# Editing a nanobody against a TusA family sulfurtransferase

The target was a sulfurtransferase TusA family protein from Piscirickettsiaceae.

Target sequence: MPSIKEHNPKEIIDATGLKCPMPVIKLQQAVRKLAEGEIVSIIFTDPGAEKDIKMWSKINRHHVIESLEEQTQALTSYQIFIKVKSTS

Starting nanobody, numbered sequentially like the target: EVQLQESGGGLVQAGGSLRLSCAASGSISDYILMGWYRQAPGKQREVVAVIFSSGITRYVDSVKGRFTISRDNAKNTVYLQMNSLKPEDTAVYYCNVDKSLRGSDGEWGKGTLVTVSS

Structure prediction before any mutation:
Amino acid sequence: MPSIKEHNPKEIIDATGLKCPMPVIKLQQAVRKLAEGEIVSIIFTDPGAEKDIKMWSKINRHHVIESLEEQTQALTSYQIFIKVKSTS
Amino acid sequence: EVQLQESGGGLVQAGGSLRLSCAASGSISDYILMGWYRQAPGKQREVVAVIFSSGITRYVDSVKGRFTISRDNAKNTVYLQMNSLKPEDTAVYYCNVDKSLRGSDGEWGKGTLVTVSS
């Protein structure tokens, strides 16, 4: 199973507690500072943001490597790993 | 990667309070998820409280209103204030910091024993 060590993201964004569209906005701001092929990860709690992040990634030709969901802490949390400008 | 050391455990009577501290050997600012877990004899380790780097906190239902998680990034320390303690809170308490919901990049402390007598 892939892990954060396996992906080695350049940046991990904490967007927990934020509502749409703020998680995707934070992701966009972070990605502006990254080079092609670098990996970013974002953690968030708004389920609506998952669709926004995936759509934004597709439009901008980024590759969603992995999506994680955690429900065991009485908090549904999500984590998405994205490779910048990758045609896989 | 950091090393974690818990302190503040001990023996306390039911209804009492304890404050656990988790001191990290280095910066915890790169960790997204920080938390306290506990393991009673013969049971699986369970989550007690978590705090995200955003400041959002979550608690298992059995401790809501009684326990408070907090952190001090300048001191690289995570705290657990435990009030209104009950015998069922008796366990070894472990501190954890992580960058992933999967938990594979996490660092764990060695644990501190909390015993709540009736």

All structures and binding effects described here were computed, not measured.

## I32A, M34S, I56S and R58H

Modelling I32A, M34S, I56S and R58H together suggested poorer binding than the starting nanobody, which remained the reference. Binder Ile32, in CDR1, had rested against target Ile12, Asp14 and Ile43, while Met34 had no stable contact. In CDR2, Ile56 had met target Gly17, and Arg58 target Leu75. The candidate could not be placed reliably, and no single edit could be blamed.

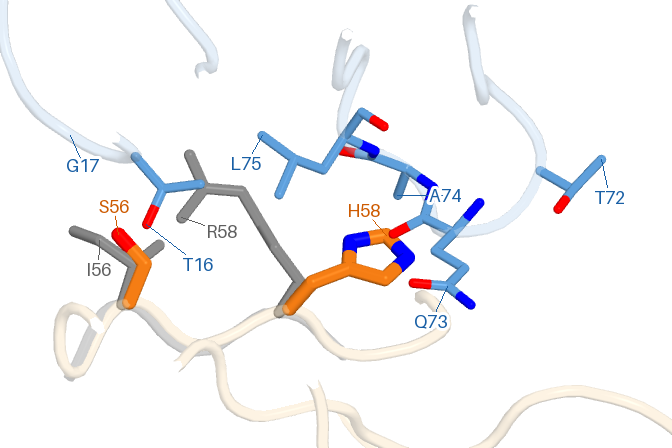
R58H and I56S overlaid on the earlier pose near target Gly17 and Leu75, with old side chains gray, new ones orange and target residues blue. In every panel, a dashed line is a polar contact in that particular model; some don't hold up in repeat predictions, and the text doesn't count them.

## I56T

Introduced into the reference, I56T boosted predicted binding. Isoleucine had simply leaned on target Gly17, whereas threonine lay against target Thr16 and hydrogen-bonded to its side chain and backbone. A hydroxyl seemed to suit this polar loop edge, even though binder Lys99 lost contact with target Ile12. This candidate became the reference.

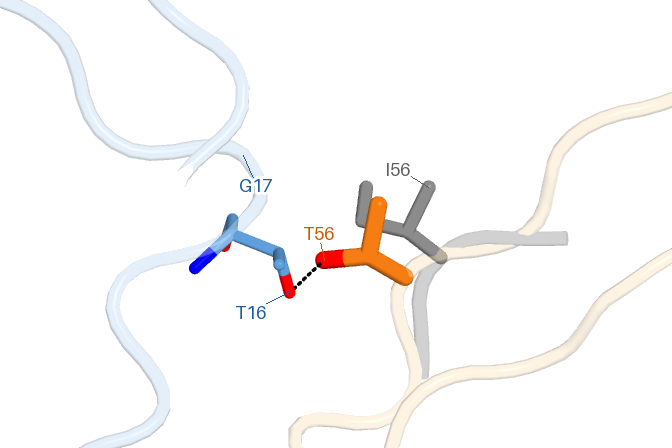
I56T beside target Thr16 and Gly17.

## S53L, S54I, R102S and D105L

The combination of S53L, S54I, R102S and D105L hurt predicted binding badly. The two CDR2 serines had hydrogen-bonded to target Asp14, and Ser54 also to target Thr16. In CDR3, Arg102 had formed a salt bridge with target Glu66, and Asp105 had touched target Ile4. No dependable complex emerged, plausibly because so many polar groups went at once.

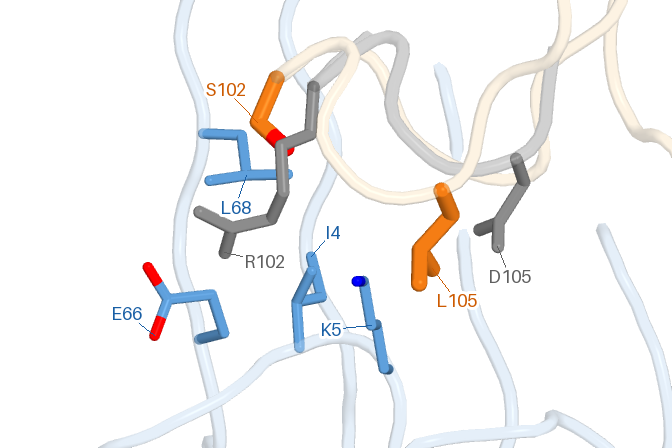
R102S and D105L near target Ile4, Lys5, Glu66 and Leu68.

## R58H

The R58H variant probably bound far worse, according to the model. Binder Arg58 had lain against target Thr45 and Leu75, and with histidine the arrangement became uncertain. A compact, polar ring may have been a poor substitute for arginine's aliphatic stem beside that leucine.

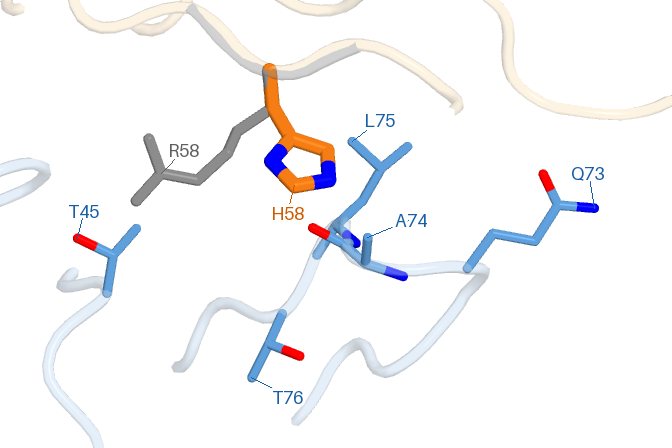
R58H overlaid on the earlier pose near target Thr45 and Leu75.

## F52S

F52S raised the prospect of a large loss in computed affinity. The ring of binder Phe52, in CDR2, had covered target Thr16 and Ile43. Serine offered little to cover that surface with, which may explain why the model found no convincing fit.

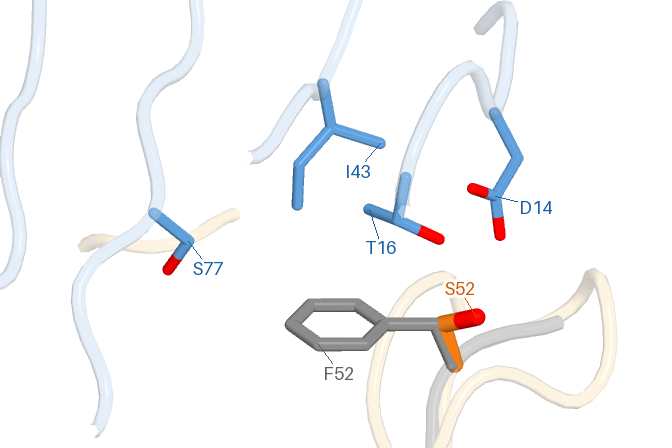
F52S overlaid on the earlier pose near target Thr16 and Ile43.

## I32M, T56V, R58Y and R102W

The candidate with I32M, T56V, R58Y and R102W was predicted to be much looser than the reference. It gave up the hydroxyl facing target Thr16 and the charge facing target Glu66, and reshaped the side chains beside target Ile12 and Leu75. Its placement was unreliable, and the four effects could not be separated.

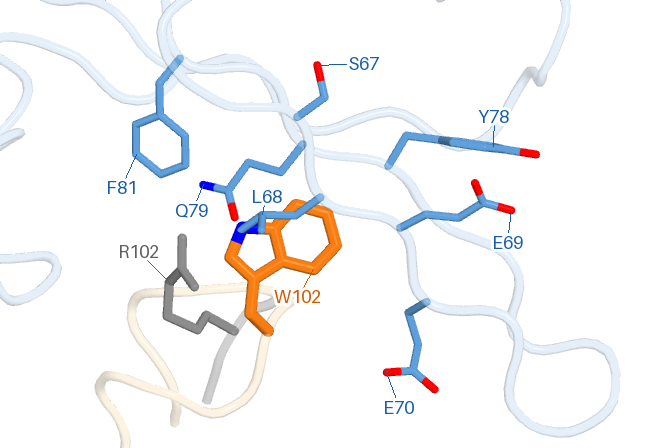
R102W overlaid on the earlier pose near target Leu68, Glu70 and Phe81.

## S100N

Calculations on S100N suggested much poorer binding. Binder Ser100, in CDR3, had only grazed target Ile4, Gln79 and Phe81, yet asparagine left no trustworthy complex. Such light contacts did not explain the loss; perhaps the loop needed a small residue here.

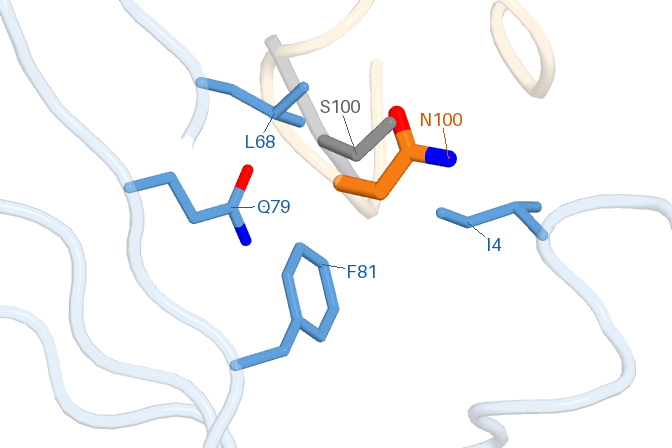
S100N overlaid on the earlier pose near target Ile4, Gln79 and Phe81.

## L101V

Placed in the reference, L101V severely impaired modelled binding. Binder Leu101 had nestled among target Ile43, Leu68 to Glu70 and Ser77 to Gln79, with a backbone hydrogen bond to Gln79. The valine candidate found no secure position. Being shorter and branched next to the backbone, valine probably could not fill the same space.

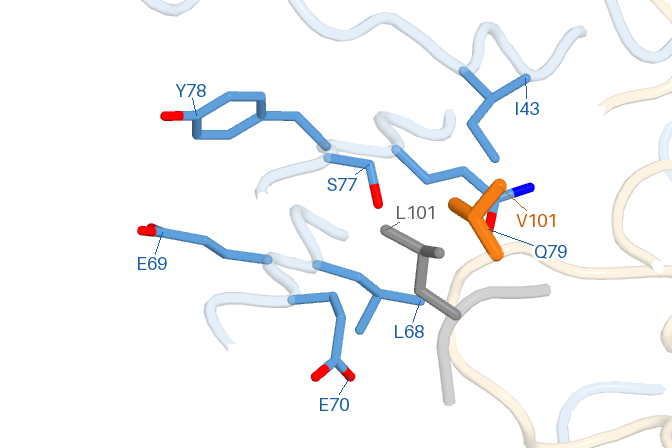
L101V overlaid on the earlier pose among target Ile43, Leu68, Tyr78 and Gln79.

## F52T

The F52T edit did great harm to predicted binding, again leaving the complex ill-defined. Threonine has a methyl group that serine lacks, but apparently that could not replace a broad ring over target Thr16 and Ile43.

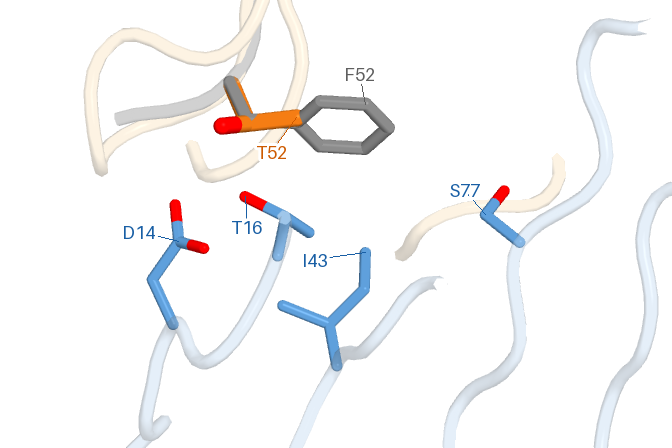
F52T overlaid on the earlier pose near target Thr16 and Ile43.

## S100L

The S100L variant was expected to bind far worse. Leucine might have complemented target Ile4 and Phe81, which the serine had brushed, but no credible complex formed. With both a polar and a greasy replacement faring badly, size or loop geometry seemed the likelier constraint.

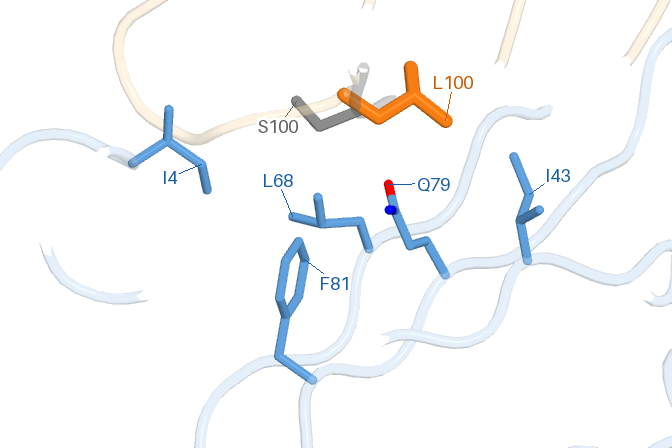
S100L overlaid on the earlier pose near target Ile4, Gln79 and Phe81.

## S54G, T56N, R58M and L101A

Together, S54G, T56N, R58M and L101A pointed to a steep drop in predicted affinity. The edits altered the CDR2 side chains facing target Asp14, Thr16 and Leu75, and cut binder Leu101 down to a methyl group. Given the valine result, that truncation was a reasonable suspect, but the candidate's position was uncertain and no edit was isolated.

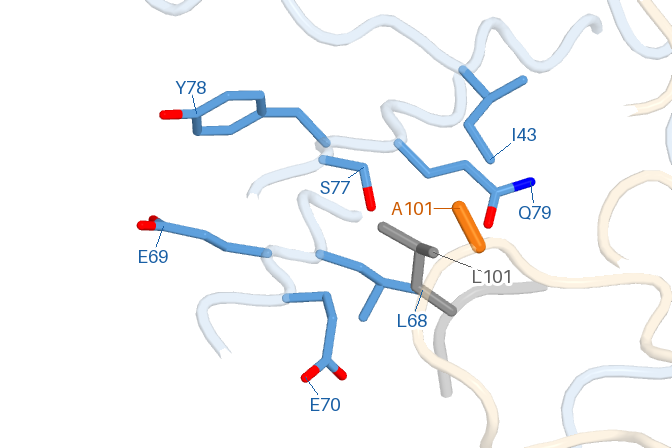
L101A overlaid on the earlier pose among target Ile43, Leu68, Tyr78 and Gln79.

## L33F, F52V, L101Y and D105L

With L33F, F52V, L101Y and D105L, the modelled complex was probably much looser than the reference. Binder Leu33, in CDR1, had made no lasting contact, and Asp105 had met only target Ile4. Shrinking Phe52 while enlarging Leu101 may have disturbed the fit around target Ile43, though the structure was too doubtful to tell.

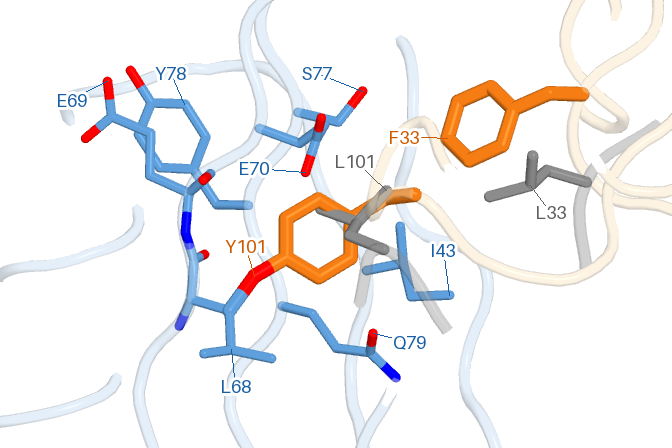
L101Y and L33F, with target Ile43, Leu68, Tyr78 and Gln79.

## V50F, S54R, D98G and K99W

Modelling V50F, S54R, D98G and K99W together suggested much better binding, and this candidate became the reference. Binder positions 50 and 98 had no persistent target contact before or after. Arg54 kept the backbone hydrogen bond to target Asp14, bonded to the backbone of target Thr16, and reached target Ala15 and Leu18, although it approached the like charge of target Lys26.

In CDR3, Trp99 retained the backbone bond to target Gln79 and spread across target Ser3, Lys5 and Ile12. Target Glu6 gained a hydrogen bond from binder Ser100 and a salt bridge from binder Arg102, while binder Leu101 lost touch with target Ile43. The gain could be assigned only to the set.

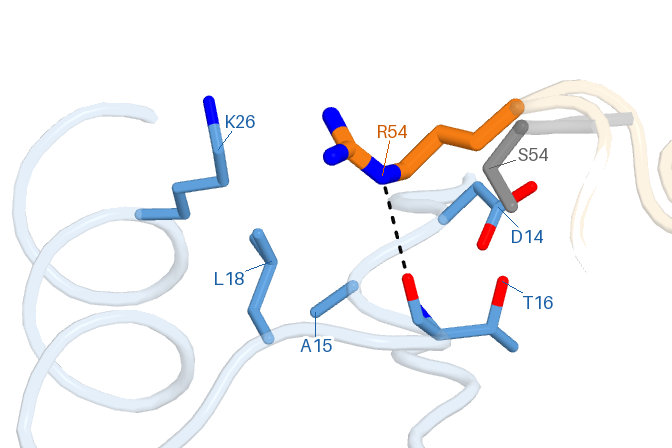
S54R among target Asp14, Ala15, Thr16, Leu18 and Lys26.

## L101T

Substituted into the new reference, L101T sharply weakened predicted binding. Binder Leu101 had lain along target Ser77 to Gln79, and threonine yielded no reliable arrangement. It shares valine's short, branched shape, which strengthened the inference that this site needed leucine's reach.

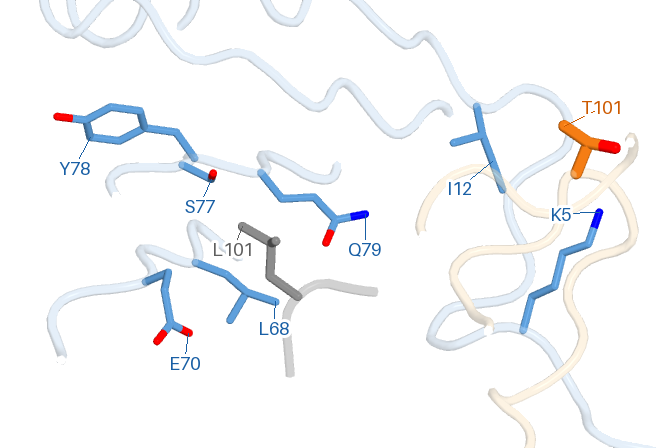
L101T overlaid on the earlier pose near target Ser77, Tyr78 and Gln79.

## W99K

The W99K reversion hurt predicted binding. Lysine kept the contact with target Ile12 and the backbone bond to target Gln79, but lost target Ser3 and Lys5. Binder Ser100 and Arg102 also let go of target Glu6, although Leu101 regained target Ile43. Tryptophan therefore accounted for some of the earlier gain and stayed, its broad ring perhaps holding the target's N-terminal segment against CDR3.

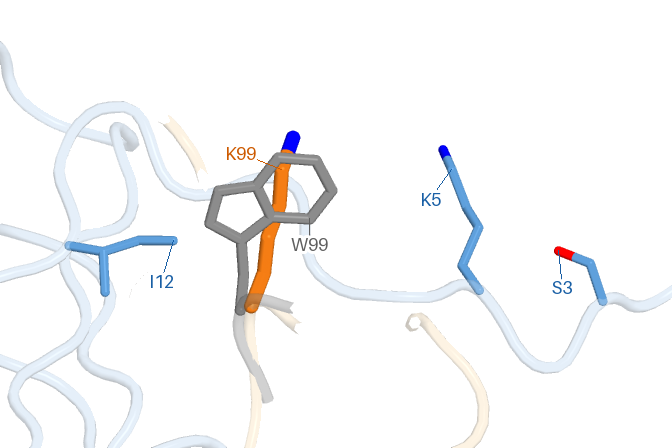
W99K beside target Ser3, Lys5 and Ile12.

## L33D

The L33D variant probably bound less well, by the model's estimate. Neither side chain held a contact with the target, yet binder Ser100 and Ser104 lost hydrogen bonds to target Glu6, and binder Asp105 left target Lys5. The effect looked indirect: a charge in CDR1 may have unsettled the support for CDR3.

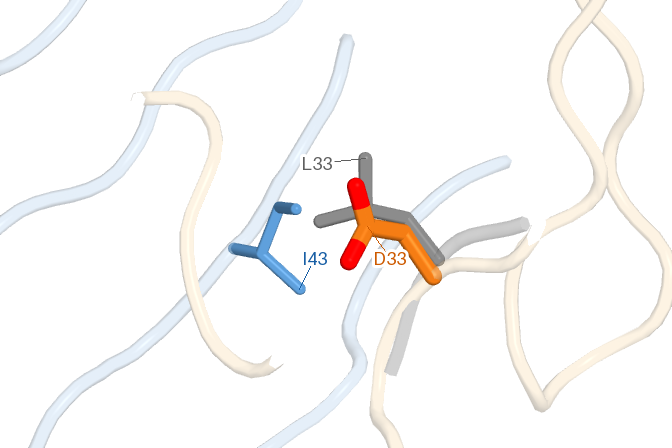
L33D, shown with target Ile43.

## R58L

R58L offered a possible gain in predicted affinity and was carried forward. Binder Arg58 had touched target Thr45 and Leu75 and hydrogen-bonded to the backbone of target Thr76. Leucine kept only the Leu75 contact. Taken with the histidine result, this suggested that aliphatic surface mattered more here than charge or hydrogen bonding.

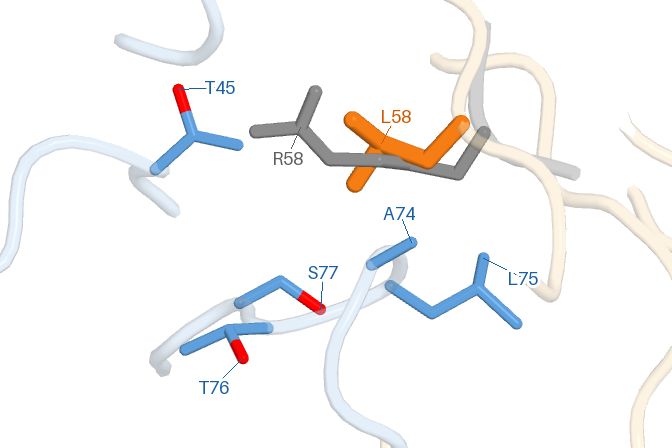
R58L near target Thr45, Leu75 and Thr76.

## The resulting nanobody

The best design carried V50F, S54R, T56 from the I56T edit, R58L, D98G and K99W. It was predicted to bind far better than the starting nanobody, with a confidently modelled interface in which binder Phe50 now touched target Glu70 and Leu75.

Final sequence: EVQLQESGGGLVQAGGSLRLSCAASGSISDYILMGWYRQAPGKQREVVAFIFSRGTTLYVDSVKGRFTISRDNAKNTVYLQMNSLKPEDTAVYYCNVGWSLRGSDGEWGKGTLVTVSS

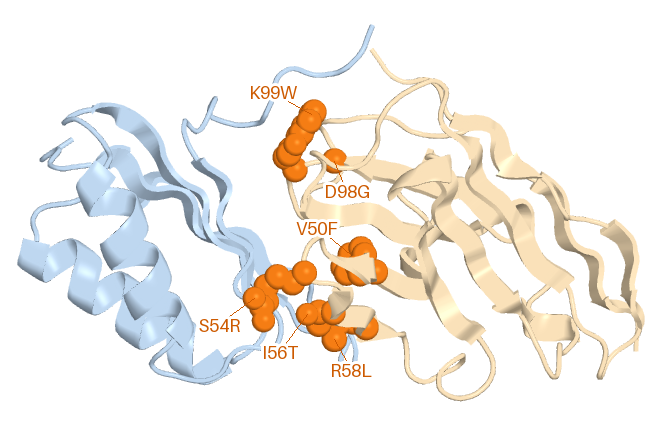
The whole final complex, with the target pale blue, the binder pale orange and side chains that differ from the start as orange spheres.

## What this target wants from a binder

In CDR2, the predictions favored aromatic Phe52 over target Thr16 and Ile43, the Thr56 hydroxyl beside target Thr16, and aliphatic Leu58 against target Leu75. Binder Ser53 and Arg54 hydrogen-bonded to target Asp14, with Ile32 from CDR1 alongside, though none of these three was tested alone.

In CDR3, they favored broad Trp99 against target Lys5 and Ile12, small Ser100, and Leu101 along the target strand from Ser77 to Gln79, with backbone bonds from binder positions 99 and 101 to Gln79. Binder Arg102, changed only in combinations, supplied a positive charge for target Glu6 and Glu66.

The predictions argued against small polar residues at binder position 52, histidine at 58, lysine in place of Trp99, larger side chains at 100, short branched ones at 101, and aspartate at 33, even though that position made no steady contact with the target.